Designing an antibody Fv against thioredoxin

A methionine in a surface loop of thioredoxin sits at the centre of this site, surrounded by residues from both antibody chains. All structures here are generated by a model, and binding effects are predicted from their interfaces rather than measured.

Target: MKIEILGTGCSKCNKTKEIVEKAVKETGVDAEIIKVEDFDKILGYGVMVTPALVVDGDVKAAGKVPSVDEIKKWIKK

Starting design: VH: QVQLVQSGAEVKKPGASVKVSCKASGYTFTKYFIHWVRQAPGQGLEWMGYILPKYGITKYNEKFKGKATMTSDTSASTAYMELSSLRSDDTAVYYCARLLFMERGLDYWGQGTTVTVSS VL: DIVMTQSPSTLSASVGDRVTITCKASQSDDDYVAWYQQKPGKAPKLLISDGDKLQSGVPSRFSGSGSGTEFTLTISSLQPDDFATYFCQQLEDNIITFGQGTKLEIK

The two are predicted to dock like this:
Amino acid sequence: MKIEILGTGCSKCNKTKEIVEKAVKETGVDAEIIKVEDFDKILGYGVMVTPALVVDGDVKAAGKVPSVDEIKKWIKK
Amino acid sequence: QVQLVQSGAEVKKPGASVKVSCKASGYTFTKYFIHWVRQAPGQGLEWMGYILPKYGITKYNEKFKGKATMTSDTSASTAYMELSSLRSDDTAVYYCARLLFMERGLDYWGQGTTVTVSS
Amino acid sequence: DIVMTQSPSTLSASVGDRVTITCKASQSDDDYVAWYQQKPGKAPKLLISDGDKLQSGVPSRFSGSGSGTEFTLTISSLQPDDFATYFCQQLEDNIITFGQGTKLEIK
């Protein structure tokens, strides 16, 4: 499973990374967590605002910090 | 000076299609999302979707999937929206508007294109 | 989907009045809304972005505030040019949602 966090190091982007790490740890999912900061790659997902969360190529959230529970639902077994 | 100039009013019969154009000038066309917003007579604003011309990426409001097709021609700095299988309830003013990456407001709007669908 | 509900739907007021329009989102949100003014036969005009960022050329009597699920647009001293329809707008999950509009009429 690949989890991509789109953003350029803002406070919301860093918080999103922390919550993703917590969700992965609590679910035990085998996931690669990648931070994507290149603007062209971010725009290539068609995202209008960051932070954004991408799970296996699917944009799950954009412009908000998701809850641990929301992320757990998206990183299915 | 930033401008979005839309094609003129259209009168169509049910079952026809229409293609509205939105020509941009005064800015770098490929750096902005182009959104389409409709307003039926006496009604509010309804978001239809967007195109990101740099990559041809589109997103549609679920309500308009199969109804609207959004395209662009970057060499002409022009966005298009085609509406298919027109019905009388497609009668509305259709606006294009731009959005910069990381902005949350549509800062420049076209003048609107009135599409009237009647027998 | 997020629903943006404006109140009131219609507001009658006099020149010089302080006017407040409220926009409620159906779900909690960390982001600020945008506000638009629309006059009959014209495209909407962006007044405020990011909840409180006044756009260039917009008079300072306009202000925005709020967070979470509730946002307000305030006109501190209503002028004749301010009679129009006002829309709030949210951007979340790569989707734009507008409120249904508030028509501001002369009393």

Numbering is sequential along each chain, without an antibody scheme. Binder residues are marked heavy or light, and all others, including that methionine, Met48, are the target's. Each candidate is built from and compared with the reference, the best design so far.

1. Problem: What follows from serine in place of heavy Lys31 in CDR-H1, with tyrosine, glutamate and phenylalanine in place of heavy Leu99, Leu100 and Met102 in CDR-H3? Solution: Predicted affinity is higher, and this becomes the reference. Heavy Tyr99 keeps leucine's contact with Met48 and adds a hydrogen bond to its backbone. Heavy Phe102 trades a backbone bond to Met48 and contacts with Val49 and Thr50 for packing against Phe39. Heavy Ser31 grazes Leu43, and heavy Glu100 has no lasting contact. The two new rings plausibly supply the gain, though neither is tested alone.

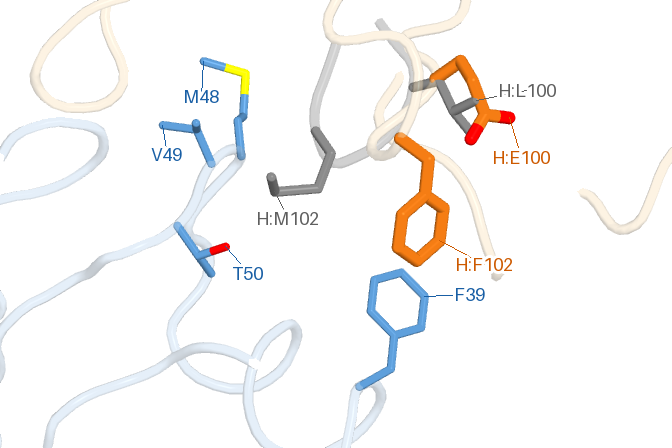
Phenylalanine and glutamate in place of heavy Met102 and Leu100, with old side chains gray, new ones orange, and target Phe39, Met48, Val49 and Thr50 blue. The close-ups each come from a single predicted structure, whose polar contacts are dashed; a bond that most other predictions lack is treated as absent in the text.

2. Problem: How do valine and threonine in place of heavy Leu52 and Pro53 in CDR-H2 fare? Solution: The predicted effect is positive, and both carry forward. The shorter heavy Val52 still meets Leu43 and also reaches Gly46. Heavy Thr53, like the proline, makes no steady contact, so any contribution may come through loop shape.

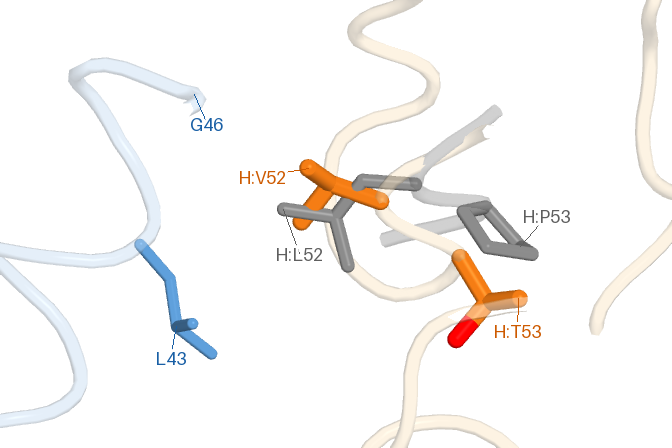
Valine and threonine in place of heavy Leu52 and Pro53, with target Leu43 and Gly46.

3. Problem: What about valine in place of heavy Tyr50 in CDR-H2 and tyrosine in place of light Asp93 in CDR-L3? Solution: The pair is expected to hurt and is dropped. Valine still touches Met48 but lacks the hydroxyl that bonds to the Gly46 backbone. Light Tyr93 only brushes Ala62 and Lys64, losing aspartate's backbone bond to Ala62.

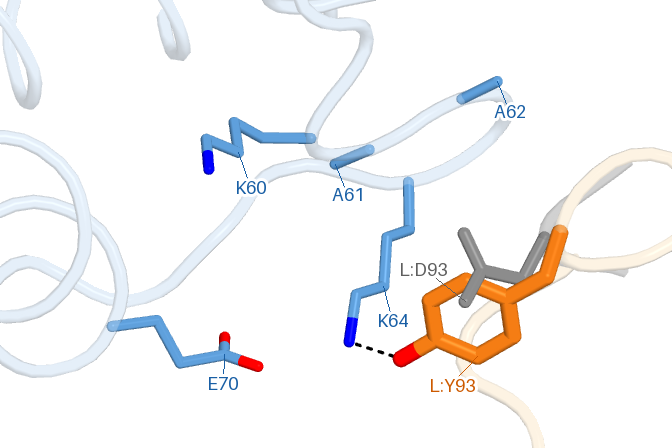
Tyrosine in place of light Asp93, with target Lys60, Ala61, Ala62 and Lys64.

4. Problem: What comes of tyrosine, lysine, serine and glutamine in place of heavy Phe33, Tyr50, Tyr55 and Tyr99? Solution: This is a far poorer predicted binder, so the reference stands. No reliable pose emerges, leaving the new contacts unknown. The original rings, spread over all three heavy CDRs, cover Leu43, Gly44 and Gly46 through Met48. Exchanging three for polar side chains probably removes much of that cover.

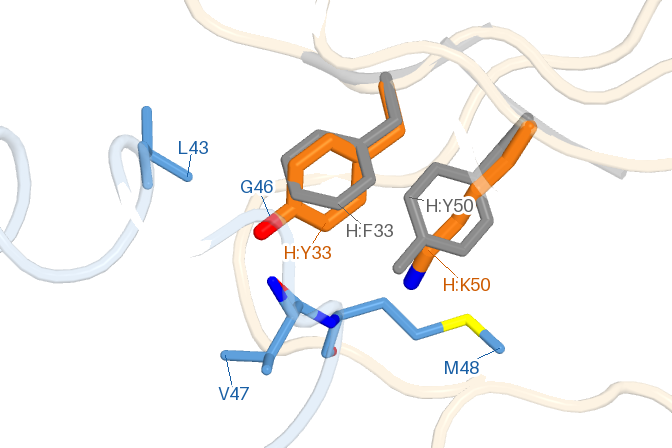
Tyrosine and lysine in place of heavy Phe33 and Tyr50, overlaid on the reference pose with target Leu43, Gly46, Val47 and Met48.

5. Problem: What happens with phenylalanine in place of heavy Tyr50 and tyrosine in place of heavy Phe101 in CDR-H3? Solution: Predicted affinity is lower, and neither is kept. Heavy Phe50 preserves the packing but cannot bond to Gly46. Heavy Tyr101 gains a hydrogen bond to Thr50 but stops packing against it and Val49. Either removing one hydroxyl or adding the other to a largely nonpolar patch could be responsible.

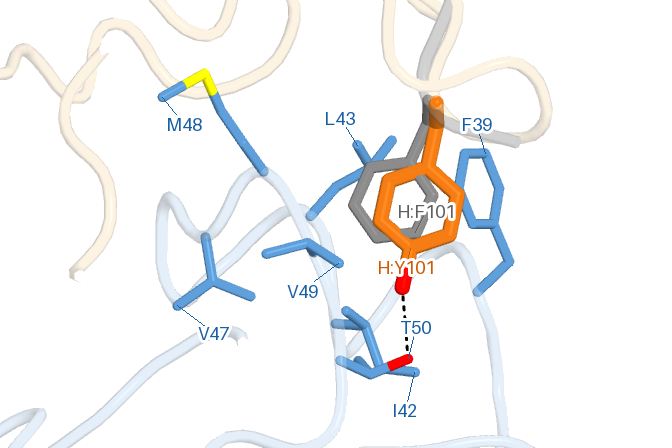
Tyrosine in place of heavy Phe101, with target Phe39, Ile42, Met48, Val49 and Thr50.

6. Problem: How do leucine and valine in place of heavy Tyr99 and Phe101 combine with isoleucine and tryptophan in place of light Asn94 and Ile96 in CDR-L3? Solution: The predicted effect is strongly negative, and the reference stays. Heavy Leu99 and light Ile94 each forfeit a hydrogen bond to the Met48 backbone. The small heavy Val101 reaches only Phe39, while light Trp96 maintains contact with Met48. Lost bonds and lost packing may both contribute.

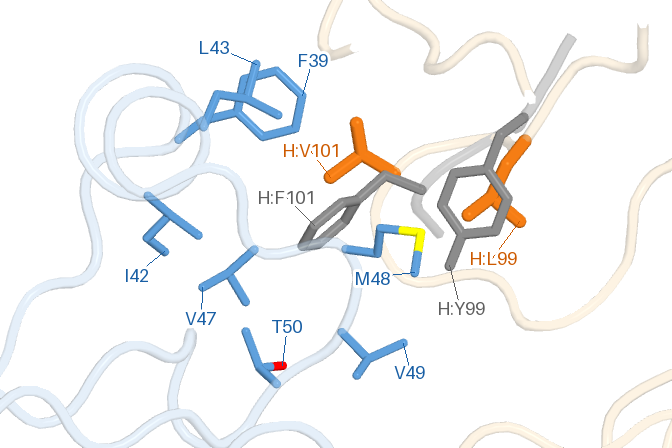
Valine and leucine in place of heavy Phe101 and Tyr99, with target Phe39, Ile42 and Met48.

7. Problem: What does tyrosine in place of both heavy Phe101 and light Asn94 do? Solution: Predicted affinity is much lower, so the candidate is set aside. Heavy Tyr101 loses Ile42 and Thr50. Light Tyr94 lies against Val47 and Val59, without asparagine's bond to the Met48 backbone. Candidate 5 shares heavy Tyr101 and suffers less, which suggests that the light change adds its own cost.

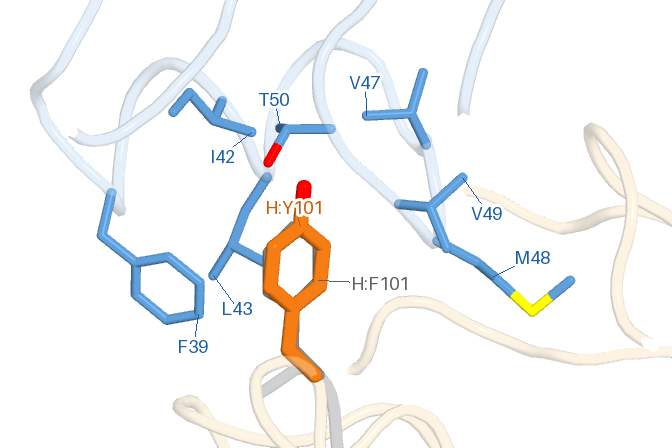
Tyrosine in place of heavy Phe101, with target Phe39, Ile42, Met48 and Thr50.

8. Problem: What of glycine in place of heavy Arg104 in CDR-H3 and asparagine in place of light Asp93? Solution: The result is a poorer predicted binder and is not retained. Asparagine preserves the backbone bond to Ala62, and glycine gives up only a faint touch on Val49. These contacts explain little, although elsewhere light Tyr32 loses its hydrogen bond to Lys12.

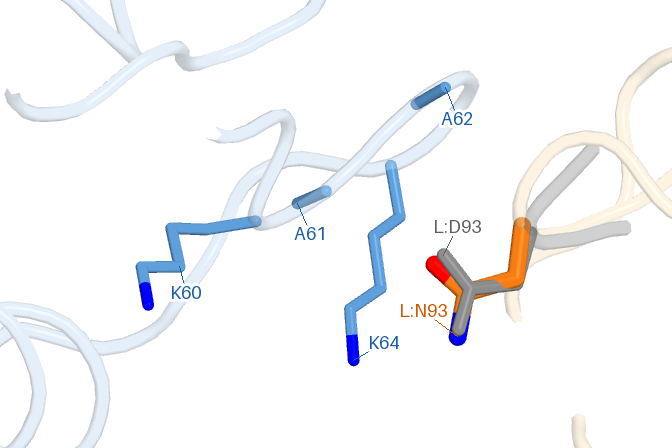
Asparagine in place of light Asp93, with target Lys60, Ala61, Ala62 and Lys64.

9. Problem: What results from asparagine, tryptophan and threonine in place of heavy Lys54, Ile57 and Phe102, plus serine in place of light Tyr32 in CDR-L1? Solution: The set is expected to hurt greatly and is discarded. The model cannot place this candidate with confidence. The old residues provide a salt bridge to Asp40, a hydrogen bond to Lys12 and packing against Phe39, Gly44, Gly46, Val49 and Gly63, so several footholds are at risk together.

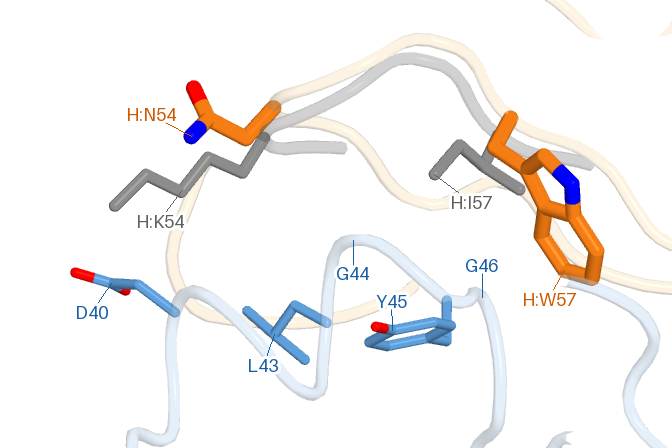
Tryptophan and asparagine in place of heavy Ile57 and Lys54, overlaid on the reference pose with target Asp40, Gly44 and Gly46.

10. Problem: How does the design respond to glutamate in place of heavy Ile57 in CDR-H2 and valine in place of light Leu91 in CDR-L3? Solution: The predicted effect is negative, leaving the reference unchanged. Light Val91 retains Met48 and Val49. Heavy Glu57 merely skims Gly44, whereas isoleucine rests on both Gly44 and Gly46. A carboxylate may be a poor match for the backbone these glycines expose.

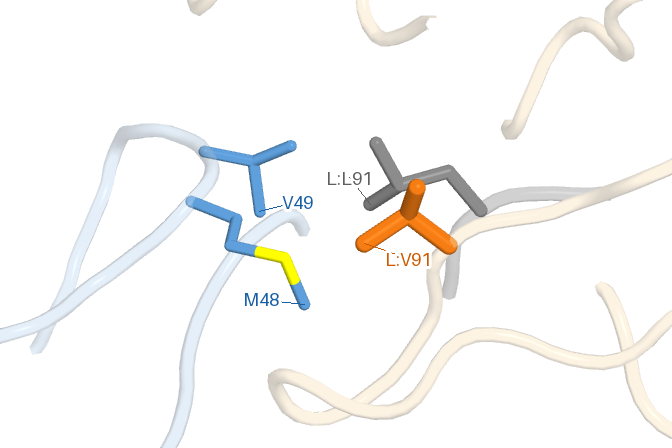
Valine in place of light Leu91, with target Met48 and Val49.

11. Problem: What follows from threonine in place of heavy Phe101 and serine in place of light Asp93? Solution: Predicted affinity is far lower, and both are dropped. The ring spans Phe39, Ile42 and Met48 through Thr50, but the small, polar threonine hardly reaches Phe39 and Met48. Light Ser93 also loses the backbone bond to Ala62.

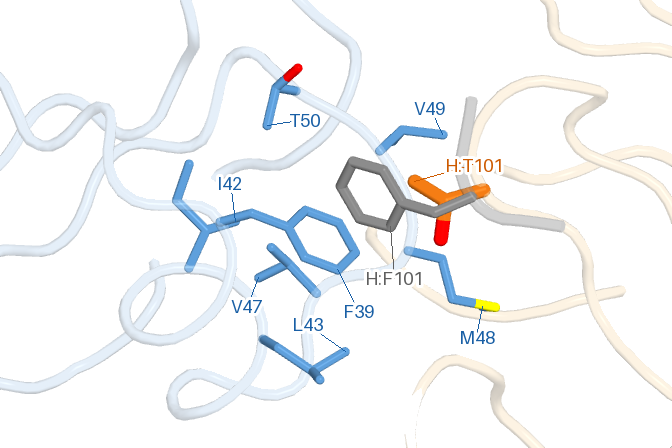
Threonine in place of heavy Phe101, with target Phe39, Ile42, Met48, Val49 and Thr50.

12. Problem: What about methionine, aspartate, histidine and arginine in place of heavy Tyr50, Val52, Lys59 and Tyr99? Solution: They make a much poorer predicted binder, and none is kept. The pose shifts, and heavy Met50 and heavy Asp52 both lose Gly46. Heavy Arg99 bonds to the Met48 backbone without tyrosine's packing, while heavy His59 just grazes Met48. New charges beside nonpolar Leu43 and Met48 are a plausible cost.

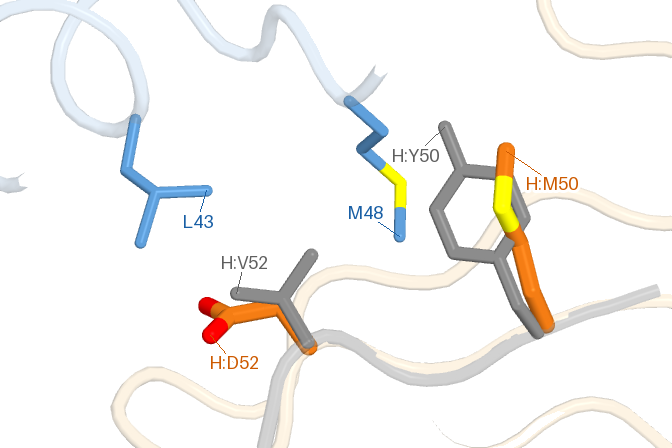
Methionine and aspartate in place of heavy Tyr50 and Val52, with the reference overlaid on the new pose beside target Leu43 and Met48.

13. Problem: How do asparagine, tryptophan and tyrosine in place of heavy Lys54, Phe101 and Phe102 fare alongside aspartate in place of light Asn94? Solution: The predicted effect is strongly negative, and the reference holds. Heavy Asn54 loses the Asp40 salt bridge. Yet heavy Trp101 packs broadly and bonds to the Val47 and Met48 backbone, heavy Tyr102 keeps Phe39, and light Asp94 still bonds to Met48. Contacts alone do not explain so large a drop, though burying aspartate's charge might contribute.

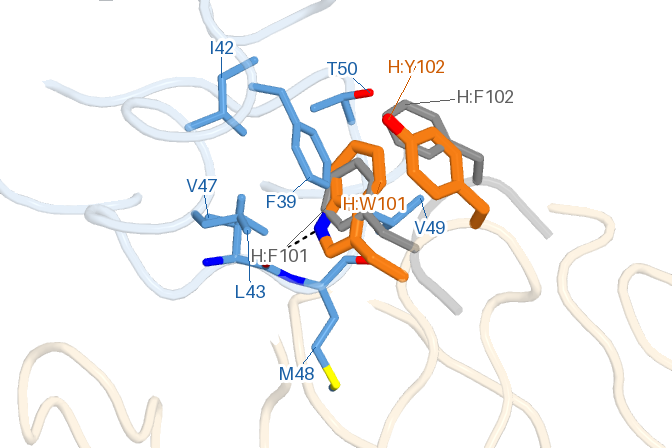
Tryptophan and tyrosine in place of heavy Phe101 and Phe102, with target Phe39, Leu43, Val47 and Met48.

14. Problem: What happens with serine in place of light Asp30 in CDR-L1 and glycine in place of light Ile96? Solution: The pair is expected to help and joins the reference. Light Ser30 bonds to the Gly63 backbone, where aspartate has no steady contact. Light Gly96 surrenders most of the contact with Met48. Nearby, light Tyr32 switches its hydrogen bond from Lys12 to the Thr50 backbone, and light Glu92 gains a salt bridge to Lys64. The smaller residues may let the light chain settle differently.

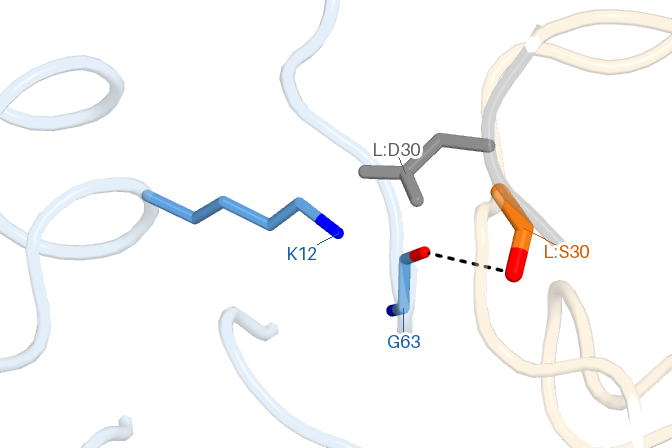
Serine in place of light Asp30, with target Lys12 and Gly63.

15. Problem: What do methionine and leucine in place of heavy Phe33 and Tyr50 bring? Solution: Predicted affinity is lower, so neither is adopted. Heavy Met33 keeps the ring's partners and adds Gly46. Heavy Leu50 meets Met48 but cannot bond to Gly46, and heavy Val52 and heavy Ile57 lose that glycine too, suggesting a looser fit along CDR-H2.

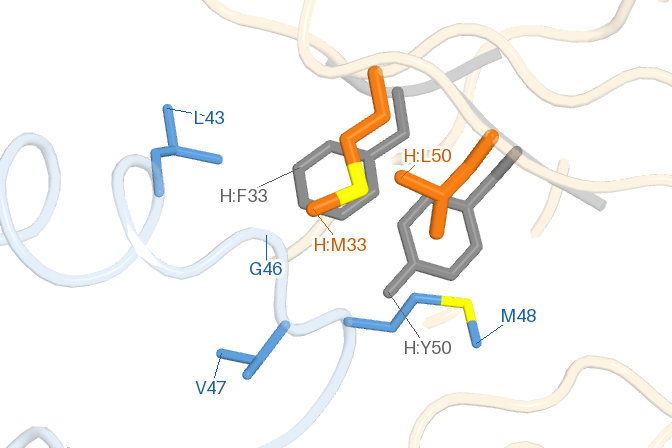
Methionine and leucine in place of heavy Phe33 and Tyr50, with target Leu43, Gly46, Val47 and Met48.

The best design is candidate 14, a far better predicted binder than the start, with a confidently modelled interface. It carries heavy Ser31, Val52, Thr53, Tyr99, Glu100 and Phe102, plus light Ser30 and Gly96.

Final design: VH: QVQLVQSGAEVKKPGASVKVSCKASGYTFTSYFIHWVRQAPGQGLEWMGYIVTKYGITKYNEKFKGKATMTSDTSASTAYMELSSLRSDDTAVYYCARYEFFERGLDYWGQGTTVTVSS VL: DIVMTQSPSTLSASVGDRVTITCKASQSDSDYVAWYQQKPGKAPKLLISDGDKLQSGVPSRFSGSGSGTEFTLTISSLQPDDFATYFCQQLEDNIGTFGQGTKLEIK

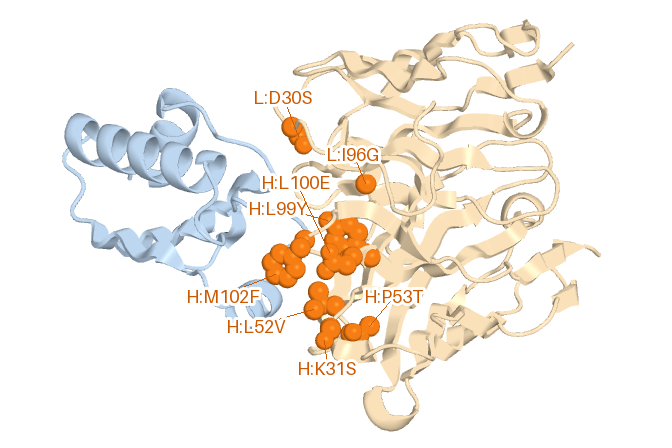
The final complex, with the target pale blue, the binder pale orange and side chains that differ from the start as orange spheres.

Every candidate combines changes, so preferences at single positions are inferences. The predictions favor surrounding Met48 with rings and nonpolar side chains, including heavy Phe33, heavy His35 and light Leu91, while hydrogen bonding to its loop. Heavy Tyr50 and heavy Tyr99 do both jobs, and light Asn94 adds a bond from a neutral amide. The patch around Phe39 suits phenylalanine at heavy 101 and 102, and the Gly44 to Gly46 stretch suits the branched, nonpolar heavy Val52 and heavy Ile57.

At the rim, the predictions favor complementary charges: heavy Lys54 opposite Asp40, light Asp31 opposite Lys12, and light Glu92 and light Asp93 opposite Lys64. Light Ser30 and light Tyr32 add bonds to the target backbone. The predictions argue against replacing heavy Tyr50 or heavy Tyr99, against shrinking, enlarging or adding a hydroxyl to heavy Phe101, and against bringing new charges onto the nonpolar centre of the site.